Side-chain recognition in a minibinder for Hbs

The target is the bacterial nucleoid protein Hbs.

Target sequence: MNKTELIDHIAQQADISKAAAGRALDAVIGGVKGTLKKGGSVTLVGFGTFAVGKRTARTGRNPRTGAAIKIKAAKVPKFRPGKALKDALN

Starting minibinder: QDREFEEFLRQLPGVDPRDVRAALSAMIKSPDPMAAMRAFFAEIVKDMPGDEAEEEQREFMEELERERRQ

Co-folded model of the target and the binder:
């Protein structure tokens, strides 16, 4: 499923136009990204929580080549699913 | 929580908050919520450097898989 297919699904499921679905999806994506860039968190009630976590530095391997790669410590986005999403996945 | 969520929605430019709520609900109610969430997470990480984007997408999907198996 790509972005266009997701928009089409939202429009059908929510009974709104594709244009309205596209604007809604873009807005929530932008809002989440903006919040994470500020180092904050956002809880989308029922859906889940986006927050900033830390990834520690480590050494991994490229599974295709076997070459050692260094994975730098970084601030990374984290997601915790909310109850409604958990229920839908089970 | 509702208050923080409503404030988040209110700050979003050019949209009806009811449509945003409906979009989120539609992804949860998908016949294939994993595919819907994969597409959504891909957009969240899209502008990250390429190898970071793939790693963060994988981490998001692994969290959902962990919950699915419970």
């Amino acid at each position: 499923m790509n972005k266009t297919e997701l928009i089409d699904h939202i429009a059908q499921q929510a009974d709104i136009s594709k244009a309205a679905a596209g604007r809604a999806l873009d807005a929530v994506i932008g809002g989440v990204k903006g919040t994470l860039k500020k180092g904050g968190s956002v809880t989308l009630v029922g859906f889940g929580t986006f927050a900033v976590g830390k990834r520690t530095a480590r050494t991994g391997r490229n599974p295709r080549t076997g070459a050692a790669i260094k994975i730098k410590a970084a601030k990374v986005p984290k997601f915790r699913p909310g109850k409604a999403l958990k229920d839908a996945l089970n | 929580q509702d208050r923080e969520f409503e404030e988040f929605l209110r700050q979003l430019p050019g949209v009806d908050p009811r449509d945003v709520r409906a979009a989120l609900s539609a992804m949860i109610k998908s016949p294939d919520p994993m595919a819907a969430m994969r597409a959504f997470f891909a957009e969240i990480v899209k502008d990250m450097p390429g190898d970071e984007a793939e790693e963060e997408q994988r981490e998001f999907m692994e969290e959902l898989e962990r919950e699915r198996r419970q």

All structures and binding effects described here come from computed models of the complex, not from measurement.

Round 1. F5A truncates a phenylalanine in the binder's first helix that rests on target Leu44 and Val45. The variant scores level with the starting design, which remains the template. Ala5 still meets Val45, suggesting that the ring is dispensable here.

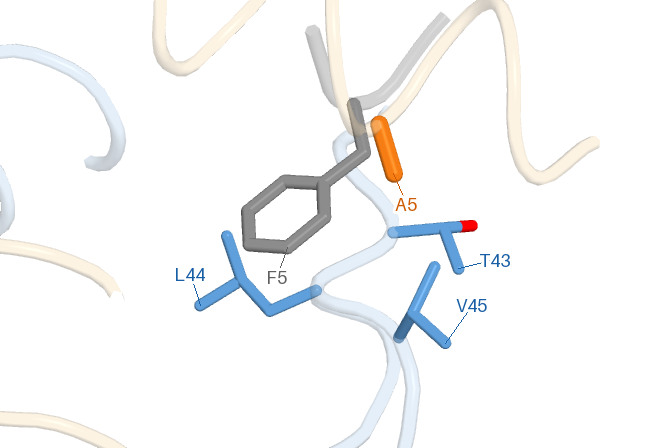
F5A beside target Thr43, Leu44 and Val45, with the old side chain gray, the new one orange and target residues blue. Only one of the repeated predictions is pictured each time, with dashes for its possible hydrogen bonds; the text follows the consensus of the predictions, so the two can differ.

Round 2. E55R reverses the charge of a fourth-helix glutamate that grazes the target's own Arg55. The mutation is computed to be favorable and enters the template. The binder's new arginine lies near that same positive residue, so the contacts do not explain the gain.

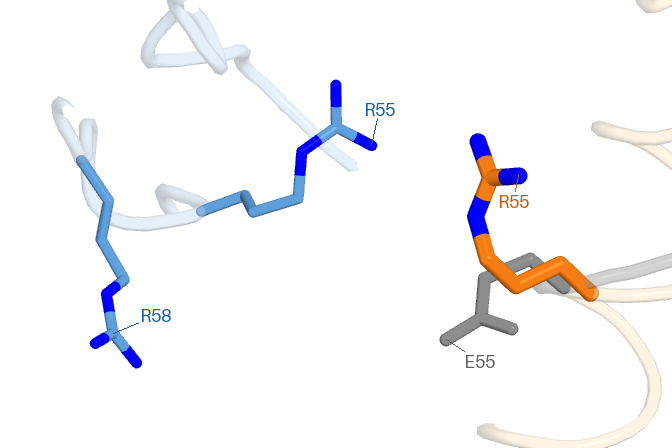
E55R near target Arg55 and Arg58.

Round 3. A39V enlarges a third-helix alanine touching target Met1 and Leu6, while F60M replaces a fourth-helix ring lying against target Pro77, Lys78 and Phe79. The modelled interface improves, and both mutations are kept. Val39 adds target Asn2 and Lys3, whereas Met60 retains only Pro77. Fuller packing at the target's amino terminus may be responsible, although the round does not separate the two effects.

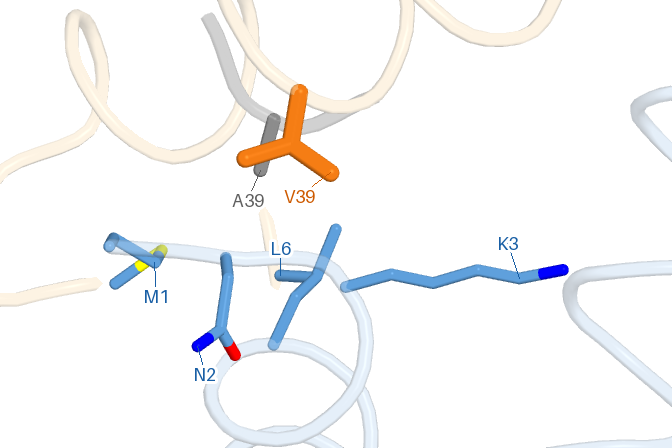
A39V with target Met1, Asn2, Lys3 and Leu6.

Round 4. Q1S, F8W and L64V come together. Binder Gln1 has no settled partner, Phe8 in the first helix meets target Val28, Gly31, Val32, Val42 and Leu44, and Leu64 in the fourth meets target Phe79, Pro81 and Leu89. The variant is predicted to bind better and becomes the template. Trp8 preserves the old ring's contacts and adds a hydrogen bond to target Thr35, Ser1 skims target Val45, and Val64 keeps only Phe79. The indole, a broad nonpolar face with a hydrogen-bond donor, plausibly helps, but the credit belongs to the set.

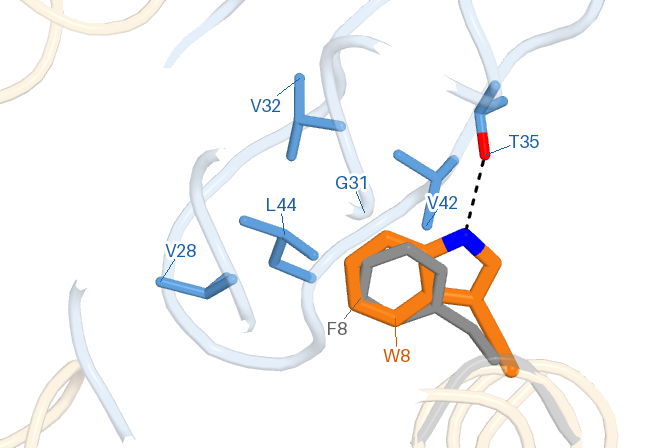
F8W among target Val28, Gly31, Val32, Thr35, Val42 and Leu44.

Round 5. V20W enlarges a second-helix valine seated on target Ala24 and Val28. It scores far below the template. Trp20 has the same partners, but binder Trp8 loses target Val28 and Val32, and the binder's amino terminus gains hydrogen bonds to target Ser41 and Thr43. The bulky ring probably displaces the neighboring first helix.

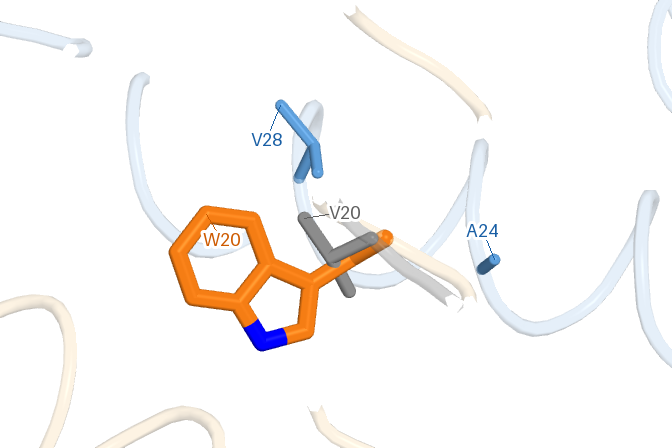
V20W against target Ala24 and Val28.

Round 6. E52D shortens a fourth-helix glutamate in marginal contact with target Arg55. Predicted binding is essentially unchanged, and the template stands. Asp52 forms a salt bridge with that arginine, whose benefit may be offset by the cost of shedding water.

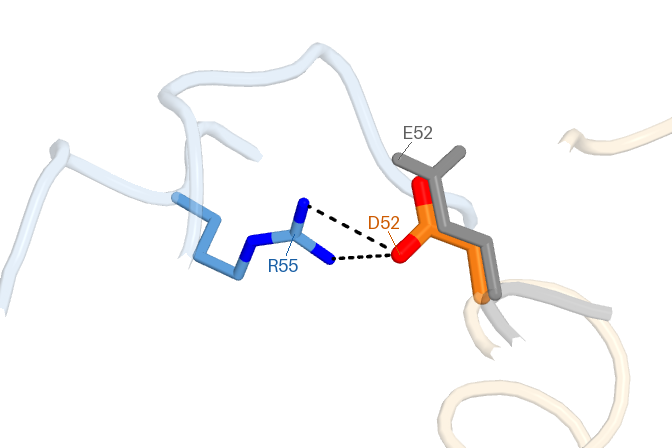
E52D beside target Arg55.

Round 7. F5M replaces the ring on target Leu44 and Val45, and E67D shortens a fourth-helix glutamate that forms salt bridges with target Arg80 and Lys86. The pair is expected to hurt and is dropped. Met5 keeps both partners, while Asp67 touches target Pro81 and Lys86 but makes neither bridge. Since position 5 tolerates alanine, the acid's shorter reach is the likelier cause.

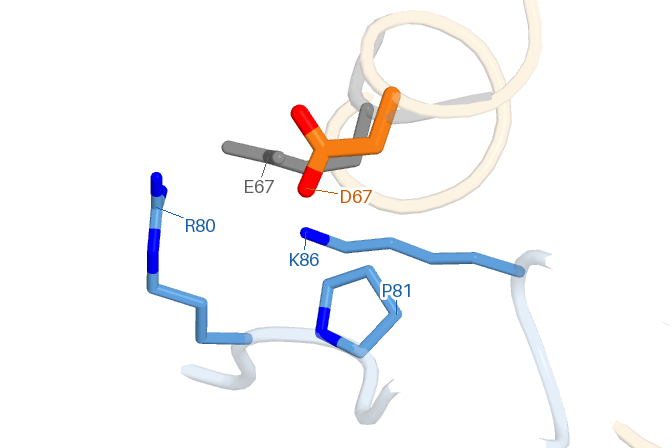
E67D with target Arg80, Pro81 and Lys86.

Round 8. A26S adds a hydroxyl to a second-helix alanine that contacts target Ile10 and Gln13 and hydrogen-bonds through its backbone to target His9. The computed effect is neutral, so alanine stays. Ser26 keeps the packing without that hydrogen bond, and its small size may be sufficient.

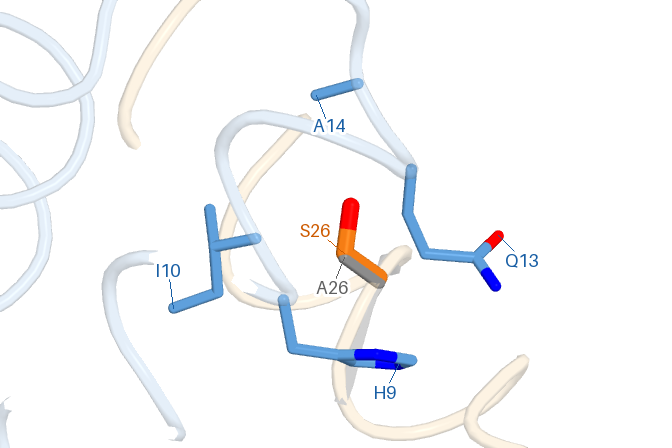
A26S beside target His9, Ile10, Gln13 and Ala14.

Round 9. L24E puts an acid in the second helix, where leucine meets target Leu44 and Phe47. F40Y adds a hydroxyl to a third-helix ring surrounded by target Leu25, Val28, Ile29, Phe47 and Phe50. The combination is computed to be strongly unfavorable and is discarded. The binder cannot be placed reliably, so its new contacts are unknown. Burying polar groups in this oily patch is probably costly, but neither mutation can be blamed individually.

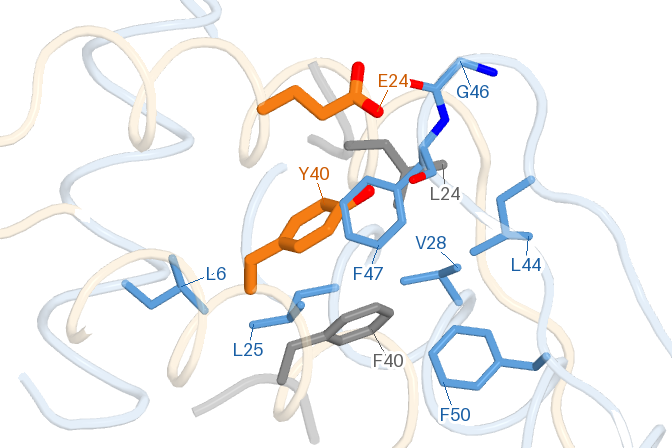
F40Y and L24E laid onto the template's pose, near target Leu25, Val28, Leu44, Phe47 and Phe50.

Round 10. R55E restores glutamate where the binder's arginine sits near target Arg55. The variant ties with the template, which keeps arginine. Glu55 finds no lasting partner. This neutral reversal suggests that the gain in round 2 is fragile or depends on the surrounding sequence.

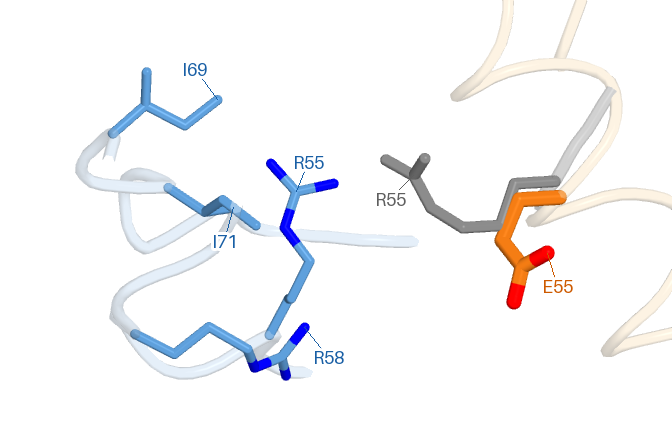
R55E near target Arg55, Arg58, Ile69 and Ile71.

Round 11. A22V enlarges a second-helix alanine that brushes target Ala14, and F40W expands the ring among target Leu25, Val28, Ile29, Phe47 and Phe50. The modelled interface deteriorates, and neither is kept. Val22 engages target Ala14 and Ile16, while Trp40 exchanges target Ile29 for Val32 and Leu44. The indole may fit poorly despite its added neighbors, though Val22 could also contribute.

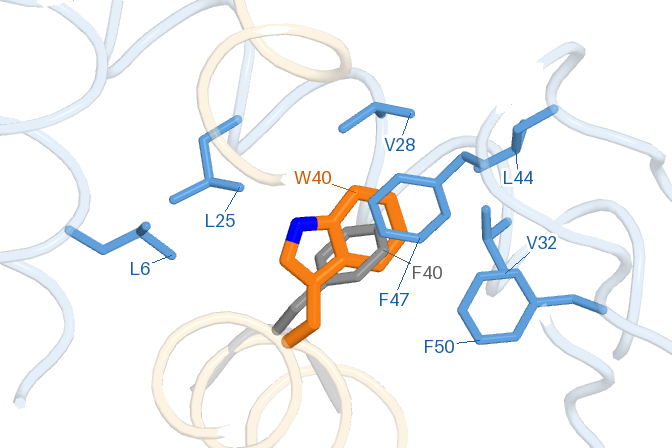
F40W among target Leu25, Val28, Val32, Leu44, Phe47 and Phe50.

Round 12. L24A trims the leucine lying against target Leu44 and Phe47. The variant is predicted to bind worse and is set aside. Ala24 scarcely reaches Phe47. Although binder Phe40 picks up Leu44, the truncation probably leaves a gap in the nonpolar core.

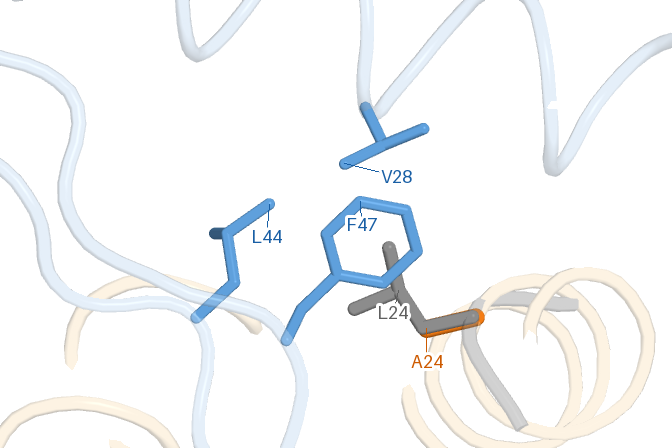
L24A with target Val28, Leu44 and Phe47.

Round 13. K29S replaces a second-helix lysine grazing target Gln13, and V39A shrinks the valine on target Met1, Asn2, Lys3 and Leu6. R68M replaces a fourth-helix arginine that leans on target Leu89 and hydrogen-bonds to its backbone and to target Asn90. Together they score below the template and are dropped. Ser29 remains peripheral, Ala39 makes only faint contacts, Met68 keeps Leu89 without the hydrogen bonds, and binder Glu43 loses its salt bridge to Lys3. The losses around positions 39 and 68 could both matter.

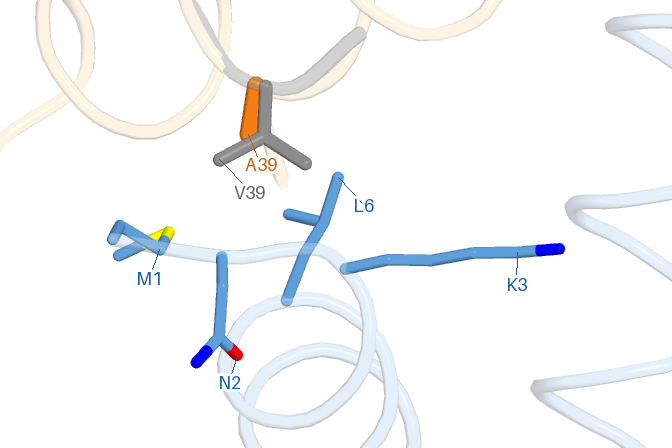
V39A with target Met1, Asn2, Lys3 and Leu6.

Round 14. L24I moves the branch point of the side chain touching target Leu44 and Phe47. Computed binding holds steady, and leucine remains. Ile24 keeps both partners and adds target Val28. Set beside the alanine result, this suggests that nonpolar volume matters more than exact shape.

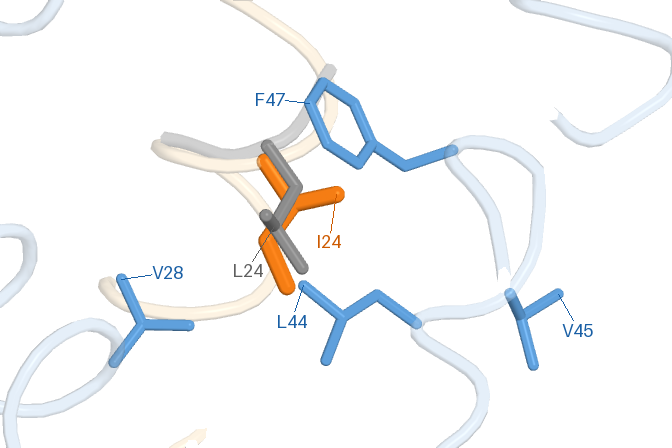
L24I among target Val28, Leu44, Val45 and Phe47.

Round 15. W8S removes the indole bonded to target Thr35 and spread over the adjacent nonpolar patch, V39Y enlarges the valine at the target's amino terminus, and R58M replaces a fourth-helix arginine with no regular partner. The set is expected to hurt greatly and is not adopted. Ser8 merely skims target Gly31, with binder Phe5 taking over part of the patch. Tyr39 holds only target Lys3 and Leu6, and Met58 stays unengaged. Losing the indole seems the main cost, although tyrosine may also crowd its site.

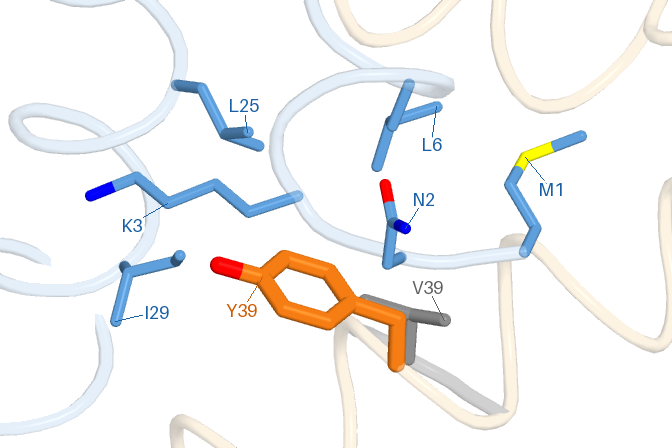
V39Y near target Met1, Asn2, Lys3, Leu6, Leu25 and Ile29.

Round 16. F41I replaces a third-helix ring touching target Phe50 and Phe79, while R68F replaces the arginine hydrogen-bonded to target Leu89 and Asn90. The modelled interface deteriorates sharply, leaving the template unchanged. Ile41 hardly reaches Phe79, and Phe68 meets target Leu85 and Leu89 without hydrogen bonds. The added nonpolar contact apparently cannot repay the lost aromatic packing and polar bonds.

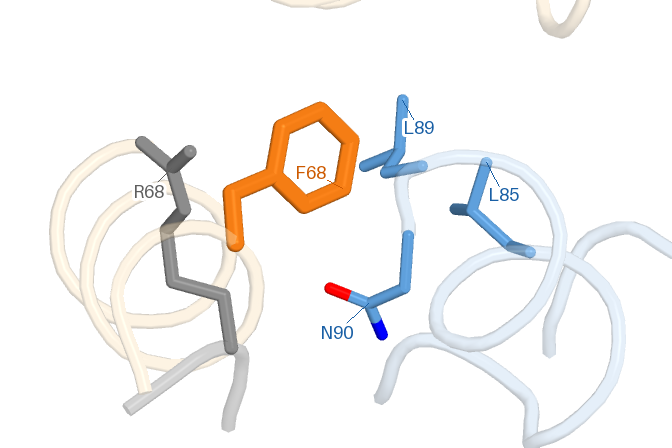
R68F beside target Leu85, Leu89 and Asn90.

Round 17. A35F places a ring where a third-helix alanine touches target Met1. It is computed to be unfavorable, so alanine is retained. Phe35 still contacts only Met1, suggesting that this site offers no pocket for the extra bulk.

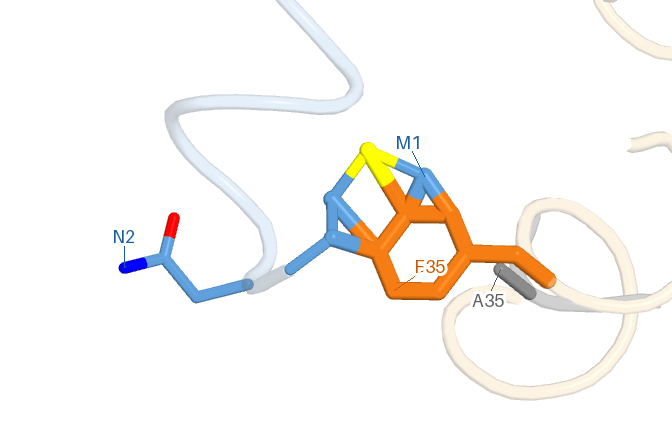
A35F beside target Met1 and Asn2.

Round 18. V45I adds a carbon to a third-helix valine in glancing contact with target Pro77. The variant is predicted to bind much worse and is discarded. Ile45 touches Pro77 just as lightly, while binder Arg68 loses its hydrogen bond to the backbone of target Leu89. The fourth helix may shift, but the contacts do not account for so large an effect.

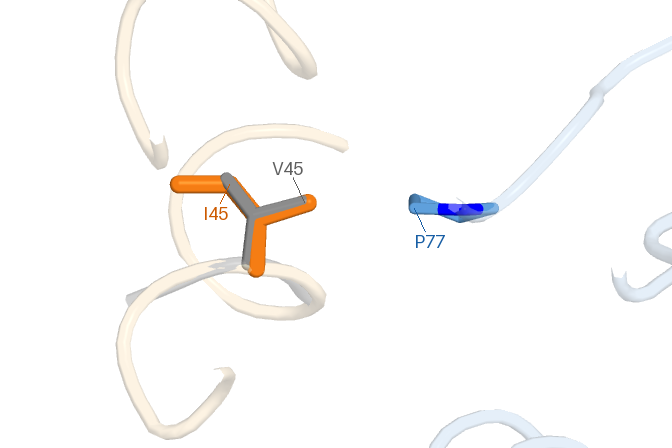
V45I near target Pro77.

The best design is the template from round 4, carrying Q1S, F8W, A39V, E55R, F60M and L64V. It scores far above the starting design, and its interface is predicted with confidence.

Final sequence: SDREFEEWLRQLPGVDPRDVRAALSAMIKSPDPMAAMRVFFAEIVKDMPGDEAEREQREMMEEVERERRQ

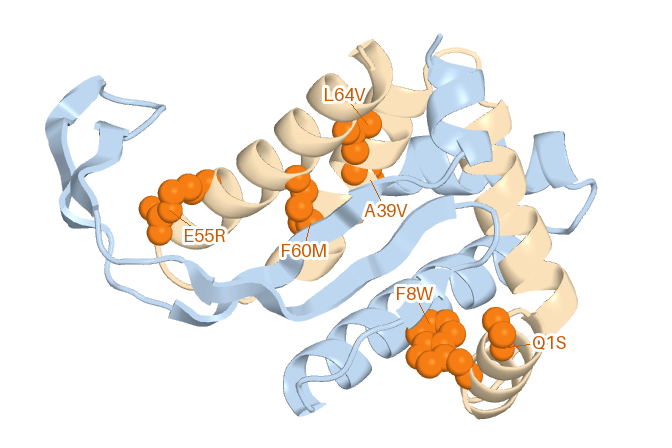
The final complex, with Hbs pale blue, the binder pale orange and side chains that differ from the start as orange spheres.

The predictions favor a binder that covers the nonpolar face of Hbs with closely sized side chains. At the center, binder position 24 suits leucine or isoleucine against target Leu44 and Phe47, while phenylalanines at 40 and 41 together engage target Phe47, Phe50 and Phe79. Tryptophan at 8, reaching target Thr35, and valine at 39, against the target's amino terminus, belong to favorable combinations, though neither is tested alone. Modest side chains are preferred at binder Val20, Ala35 and Val45.

At the rim, the models appear to favor long polar residues: binder Glu67 for target Arg80 and Lys86, and binder Arg68 for the backbone of target Leu89. Binder positions 5, 26, 52 and 55 tolerate the single mutations tried. The predictions argue against polar groups in the core, truncation of its nonpolar anchors, and extra bulk where a smaller residue already fits.